# Tuning a minibinder against an LRAT domain-containing protein

This site on an LRAT domain-containing protein from Euteleosteomorpha mixes aromatic and aliphatic side chains with exposed backbone and other polar groups. A binder has to cover the greasy surface without leaving those groups short of hydrogen bonds. All structures and binding effects here are computed, and only experiments could confirm them.

Target sequence: LGLTNLSHPKPFPGDILEFPLNKYFSHFGIYYGERDGVPYVAHLTCRDSETKLLLFGRALKSEVKLDPVELVGRKYKVRNLLDEVHPPRDFYSLVKPAIDDMIGRDVTFDILFHNSEHQATLFRYGLKKSTQICCHWLQIEKVYAQILPTWKKPFEKKKL

Starting minibinder, 82 residues: MSRAERRRRARRRLRELVEEYIREYEERGDEDNAEYAREIRELIPEYELSAKEYEAIEKIVSFYISEQALSAAVEVLKELLN

The predicted pose of the binder on its target:
Amino acid sequence: LGLTNLSHPKPFPGDILEFPLNKYFSHFGIYYGERDGVPYVAHLTCRDSETKLLLFGRALKSEVKLDPVELVGRKYKVRNLLDEVHPPRDFYSLVKPAIDDMIGRDVTFDILFHNSEHQATLFRYGLKKSTQICCHWLQIEKVYAQILPTWKKPFEKKKL
Amino acid sequence: MSRAERRRRARRRLRELVEEYIREYEERGDEDNAEYAREIRELIPEYELSAKEYEAIEKIVSFYISEQALSAAVEVLKELLN
Repeated sequence: LGLTNLSHPKPFPGDILEFPLNKYFSHFGIYYGERDGVPYVAHLTCRDSETKLLLFGRALKSEVKLDPVELVGRKYKVRNLLDEVHPPRDFYSLVKPAIDDMIGRDVTFDILFHNSEHQATLFRYGLKKSTQICCHWLQIEKVYAQILPTWKKPFEKKKL
Repeated sequence: MSRAERRRRARRRLRELVEEYIREYEERGDEDNAEYAREIRELIPEYELSAKEYEAIEKIVSFYISEQALSAAVEVLKELLN
């Protein structure tokens, strides 16, 4: 796992990092800084969840973790998309204390309303927003619409 | 393209995506997620779904992968395919 940043500047603490893990969606977190030369990201993650899922996995147990950037993804970009319309919160006086307070506490993950992007924008701006949900809403809505009818009628399917 | 051809293409695309993730997780030494991805591969329907249904599964798996919740994708697919 390596970071390639020849064309990107080193991030500053408080920057939103986007990890484009597939062609459709990304994972997000807040660049926290370095510890012994190792860069860390604070991010909402469900990695260790064994909680039984409700609503097709929409709501589940998660937490904010402080992980090495390399553990989270092979590549990342700095994506402070709201900077031009909303001032970022100060990292050392506001964001870092908020991150530090949340580490180790249960957080309810909601794939549509409180995912990793929502958490990152909440830390940096005090606003819960997900550009990727907004941009893909129609596509996401179609996926759930196709699943919900099937799930609601597992024993009455017409298979002809 | 015919309906049957669209269905076969969508199924193949989903299987190829899952195989790619298995390889990536294995290369990273992430055995837990490699095993979850292998479970998803085994859950891909043996009887035909529509092209739209295969595409929906692809998007669901992709979204849960991006949120590092692949175990949730396994559980969702188990419920859908029971």

The binder makes most of its contacts through helix 3 and the following loop. Each candidate mutates the incumbent, the best binder so far, and is compared with it.

1. With tyrosine in place of Ser66, predicted affinity is lower. This helix 3 serine lies against target Phe25 and Ser26 while its backbone hydrogen-bonds to target His27. The tyrosine variant cannot be placed reliably, so crowding by the ring is only an inference.

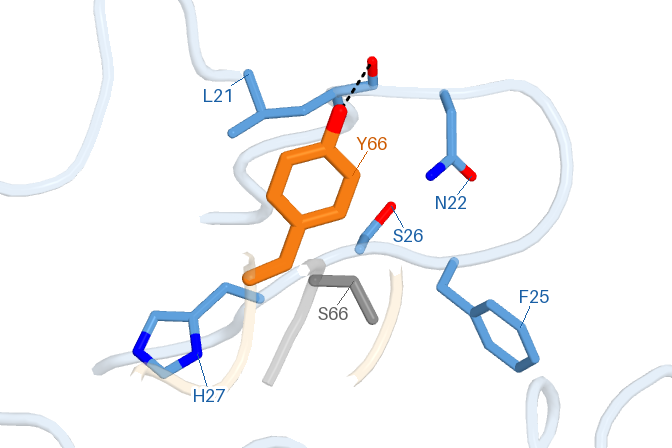
Tyrosine (orange) in place of Ser66 (gray), with target residues in blue, including Phe25, Ser26 and His27. Dashes in these pictures mark polar contacts in a single prediction; the description keeps to bonds found in a majority of the models.

2. Tyrosine in place of Ser66, together with phenylalanine in place of Glu67, ranks lower. Glu67 touches target Phe109 and hydrogen-bonds to the side chain and backbone of target Ser116. Phenylalanine's ring cannot supply those bonds, though the modelled complex is uncertain and tyrosine alone already carries a penalty.

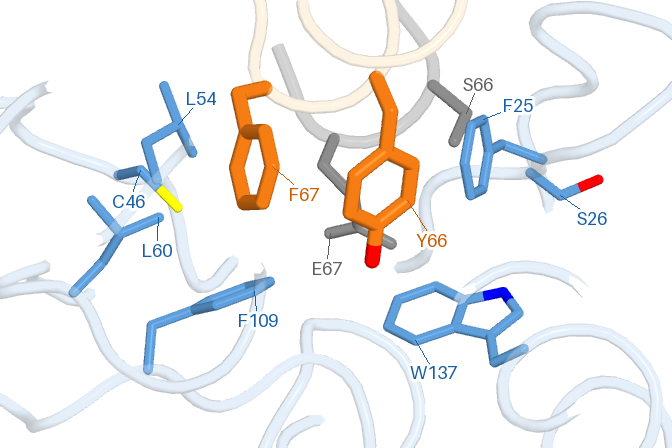
Tyrosine and phenylalanine in place of Ser66 and Glu67, with target Phe25, Ser26 and Phe109.

3. A candidate with valine in place of Glu53 and tryptophan in place of Tyr64 is predicted to bind more weakly. On helix 3, Glu53 has no lasting target contact, whereas Tyr64 hydrogen-bonds to the backbone of target Phe56 and Gly57. Losing its hydroxyl may matter, but no dependable structure emerges to show this.

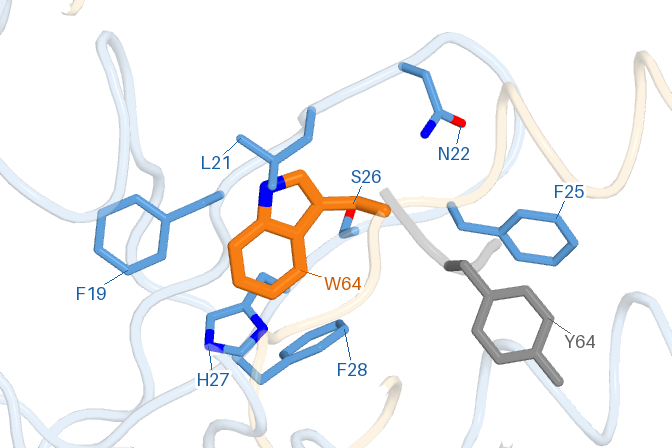
Tryptophan in place of Tyr64, overlaid on the incumbent's pose, with target Phe19, Phe25 and His27.

4. Proline in place of Arg28 and methionine in place of Ala72 lower the predicted affinity. Arg28 hydrogen-bonds to the backbone of target Leu71, and Ala72, on helix 4, grazes target Leu53 and Leu60. Proline could distort helix 1 and methionine could be too bulky; the new geometry is unresolved.

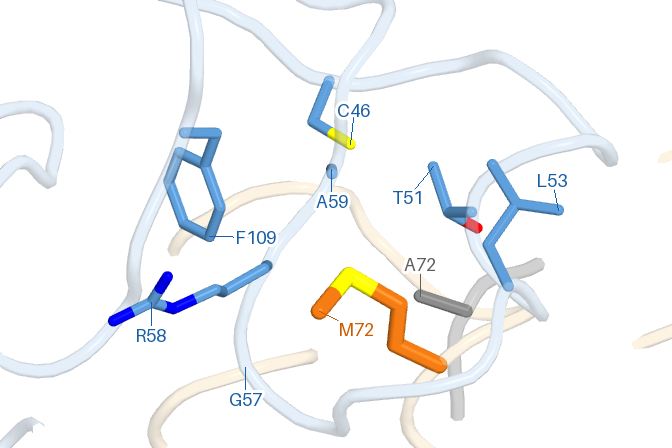
Methionine in place of Ala72, with target Cys46, Leu53 and Phe109.

5. With histidine in place of Ser66 and tyrosine in place of Leu80, the design is expected to be a weaker binder. Leu80, on helix 4, rests on target Trp151, and Ser66 on target Phe25. Neither new ring is located with confidence, and either could be responsible.

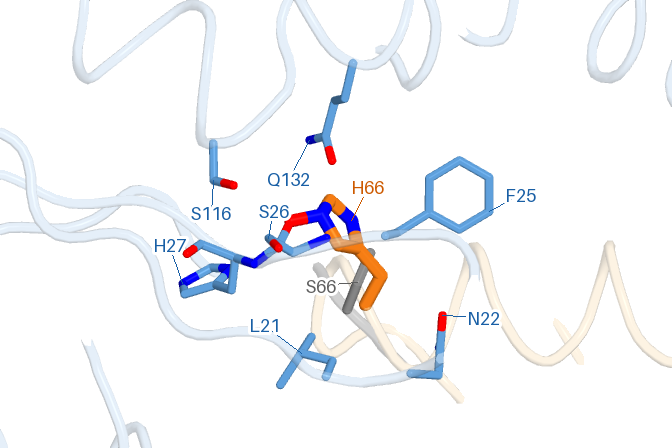
Histidine in place of Ser66, with target Phe25, Ser26 and His27.

6. Phenylalanine in place of Ser66 ranks lower. Its binding mode is unclear, but since it fares like tyrosine, ring bulk beside target Phe25 and Ser26 is a likelier cause than tyrosine's hydroxyl.

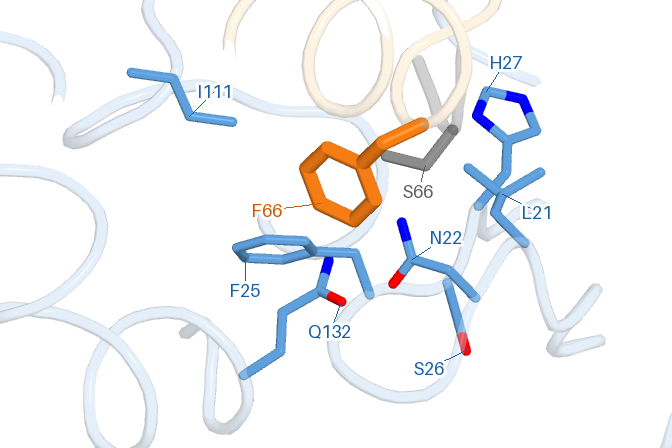
Phenylalanine in place of Ser66, with target Phe25, Ser26 and Ile111.

7. Leucine in place of Tyr64 leaves predicted affinity about the same. The hydrogen bonds to target Phe56 and Gly57 disappear, and leucine only brushes target Leu60. Binder Phe63 gains contact with target Asn115, while binder Gln68 loses its packing against target His27. The tyrosine's bonds thus appear dispensable, although the incumbent stays.

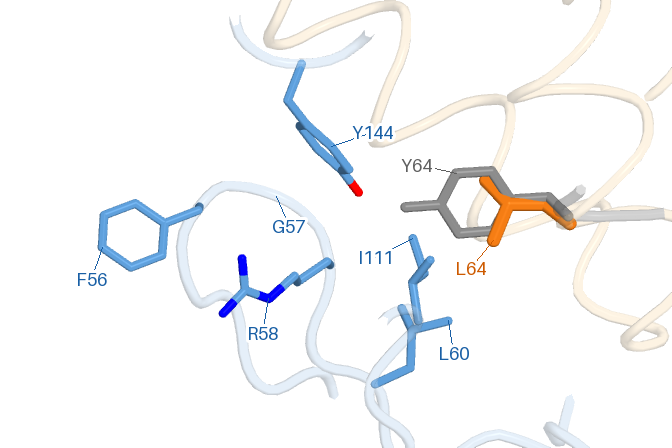
Leucine in place of Tyr64, with target Phe56, Gly57 and Leu60.

8. Combining isoleucine in place of Lys59 with phenylalanine in place of Ser66 gives a design predicted to bind worse. Lys59 lies along target Tyr24 and Gln139, and the new contacts cannot be trusted. Because Phe66 is unfavorable alone, this says little about isoleucine.

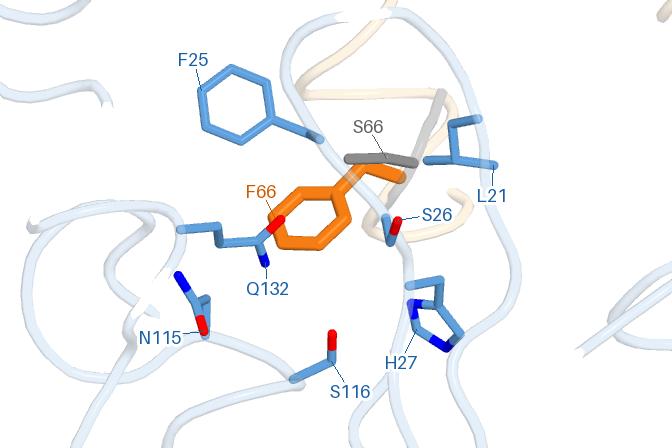
Phenylalanine in place of Ser66, with target Phe25, His27 and Asn115.

9. Isoleucine in place of Phe63 ranks about level with the incumbent and is not kept. Both side chains meet target Phe25 and Ile111, and binder Leu80 adds contact with target Phe155. This helix 3 position seems not to require an aromatic ring.

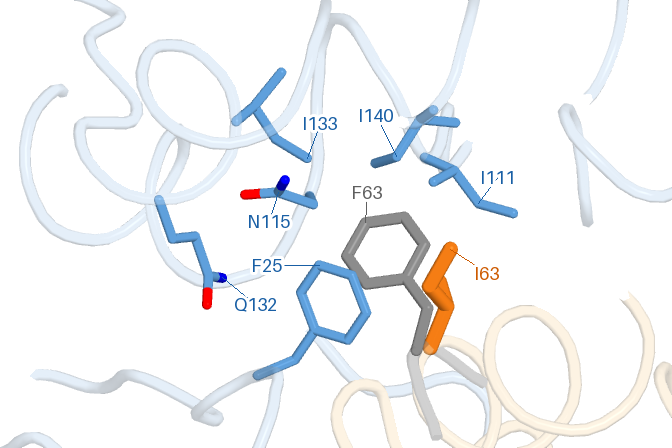
Isoleucine in place of Phe63, with target Phe25 and Ile111.

10. Predicted affinity is lower with aspartate in place of Tyr64 and histidine in place of Glu67. The original residues hydrogen-bond to target Phe56, Gly57 and Ser116. Aspartate may bring charge against nonpolar surface, and histidine may lose the Ser116 bonds, but the model is too uncertain to tell.

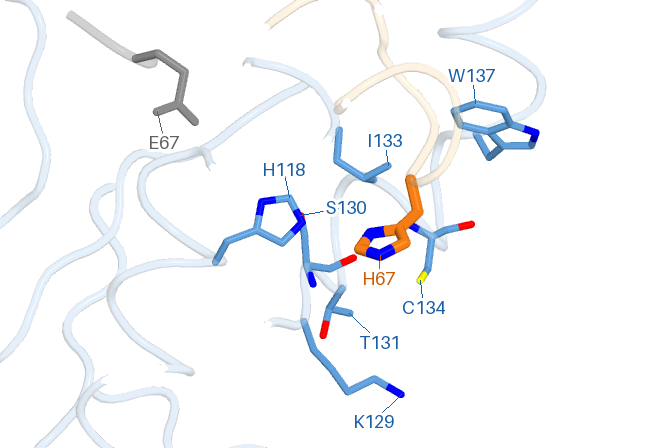
Histidine in place of Glu67, overlaid on the incumbent's pose, with target His118, Ile133 and Trp137.

11. With arginine in place of Glu39 and glycine in place of Gln68, predicted affinity is higher. Position 39, on helix 2, has no persistent target contact either way. In the loop, Gln68 touches target His27 and hydrogen-bonds to target Thr45, Arg47 and Val72, whereas glycine merely skims target Cys46. Binder Glu67 and Glu79 gain packing against target Ser116 and Phe56, respectively. Glycine may let the loop settle, but the contacts do not readily explain the gain. Both mutations carry forward.

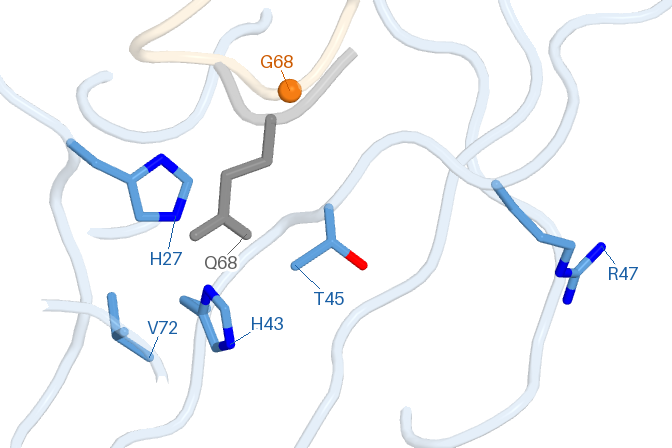
Glycine in place of Gln68, with target His27, Thr45, Arg47 and Val72.

12. Arginine in place of Ala56 and leucine in place of Phe63 yield a candidate predicted to bind far more tightly. The incumbent's Ala56 has no stable contact, while arginine reaches from helix 3 to hydrogen-bond with target Gln139 and lie against target Val143 and Lys142, despite the latter's like charge. Leucine keeps phenylalanine's contacts with target Phe25, Ile111, Ile133 and Ile140. The backbones of binder Leu70 and Ser71 gain hydrogen bonds to target Asp48, suggesting a wider adjustment. Neither mutation can be credited alone, and both enter the incumbent.

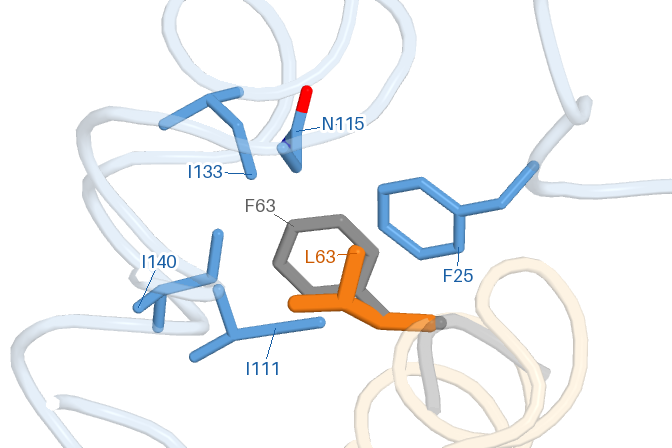
Leucine in place of Phe63, with target Phe25, Ile111, Ile133 and Ile140.

13. Phenylalanine in place of Lys59 is expected to make a stronger binder. The incumbent's lysine touches only target Tyr24, while the ring also reaches target Phe25, His136, Gln139 and Ile140. Burying this largely nonpolar patch plausibly outweighs the losses, which include binder Arg56's hydrogen bond and binder Leu63's contact with target Ile133. The mutation is kept.

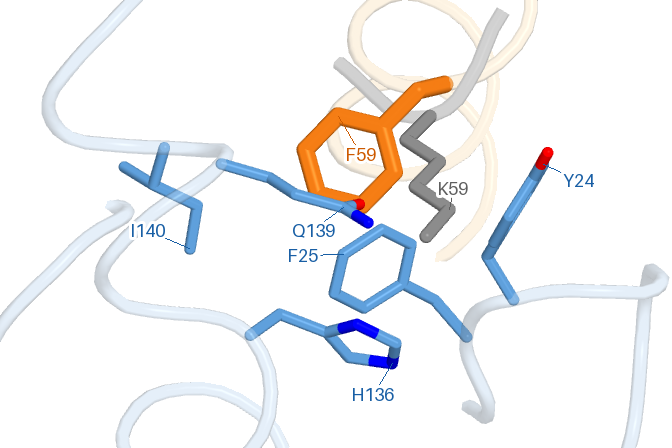
Phenylalanine in place of Lys59, with target Tyr24, Phe25, His136, Gln139 and Ile140.

14. Tyrosine in place of Arg56, paired with lysine in place of Leu63, ranks far lower. Tyrosine retains contact with target Val143 and adds target Lys142 and Gln146. Lysine stays against target Phe25 and Ile111 but loses Ile140, and binder Glu75 loses its hydrogen bond to target Phe56. Charge in a greasy pocket is the likely cost, though neither mutation is tested separately.

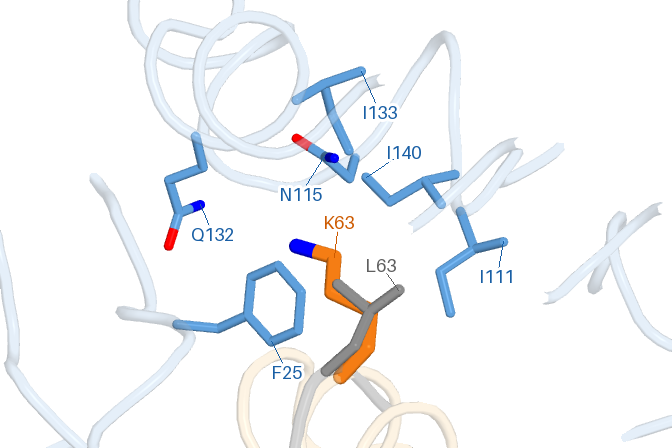
Lysine in place of Leu63, with target Phe25, Ile111 and Ile140.

15. With asparagine in place of Ile60 and glutamine in place of Glu75, the design is predicted to bind worse. Asparagine still meets target Val143. Glutamine, on helix 4, keeps the hydrogen bond to target Phe56 and adds others to the backbone of target Leu53 and Leu55, while binder Leu80 loses target Ile147. The added bonds may not repay the cost of a polar amide against valine.

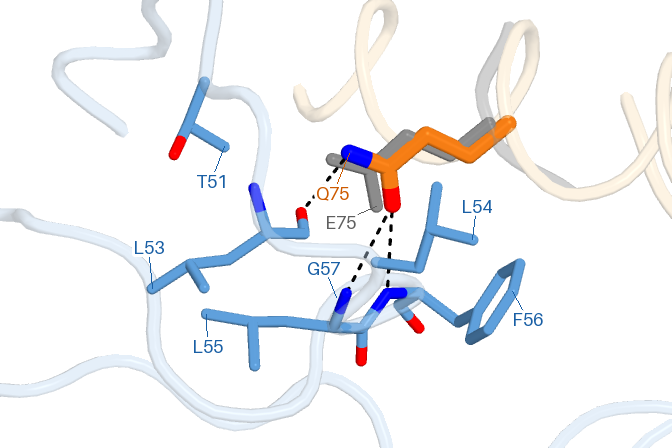
Glutamine in place of Glu75, with target Leu53, Leu54, Leu55 and Phe56.

The best design is candidate 13, which ranks far higher than the start and has a confidently predicted interface. It carries Arg39, Arg56, Phe59, Leu63 and Gly68.

Final sequence: MSRAERRRRARRRLRELVEEYIREYEERGDEDNAEYARRIRELIPEYELSAKEYERIEFIVSLYISEGALSAAVEVLKELLN

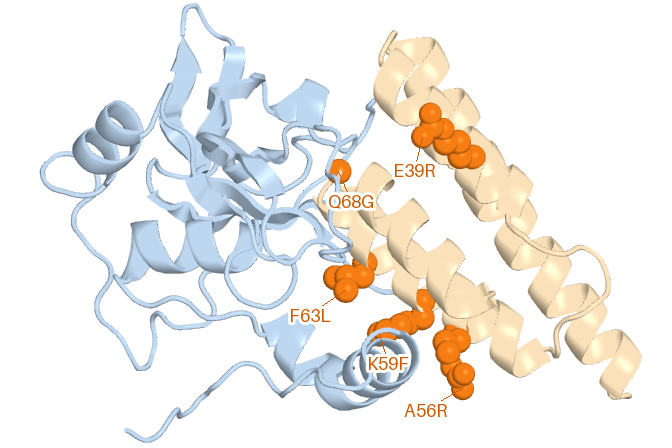
The final complex, with the target pale blue, the binder pale orange and side chains that differ from the start as orange spheres.

The predictions favor a nonpolar face on binder helix 3: phenylalanine at 59 against target Tyr24, Phe25 and Ile140, a hydrophobic residue at 63 against target Phe25 and Ile111, and probably isoleucine at 60 against target Val143. Alongside, they favor a small serine at 66 and, less certainly, glutamate at 67 bonding to target Ser116. Position 64 accepts tyrosine or leucine, and helix 4 covers target Phe56 and Ile147. Binder Arg39, Arg56, Leu63 and Gly68 are supported only through paired mutations. The clearest thing to avoid is a ring at 66, followed, on paired evidence, by charge at 63 and a polar residue at 60.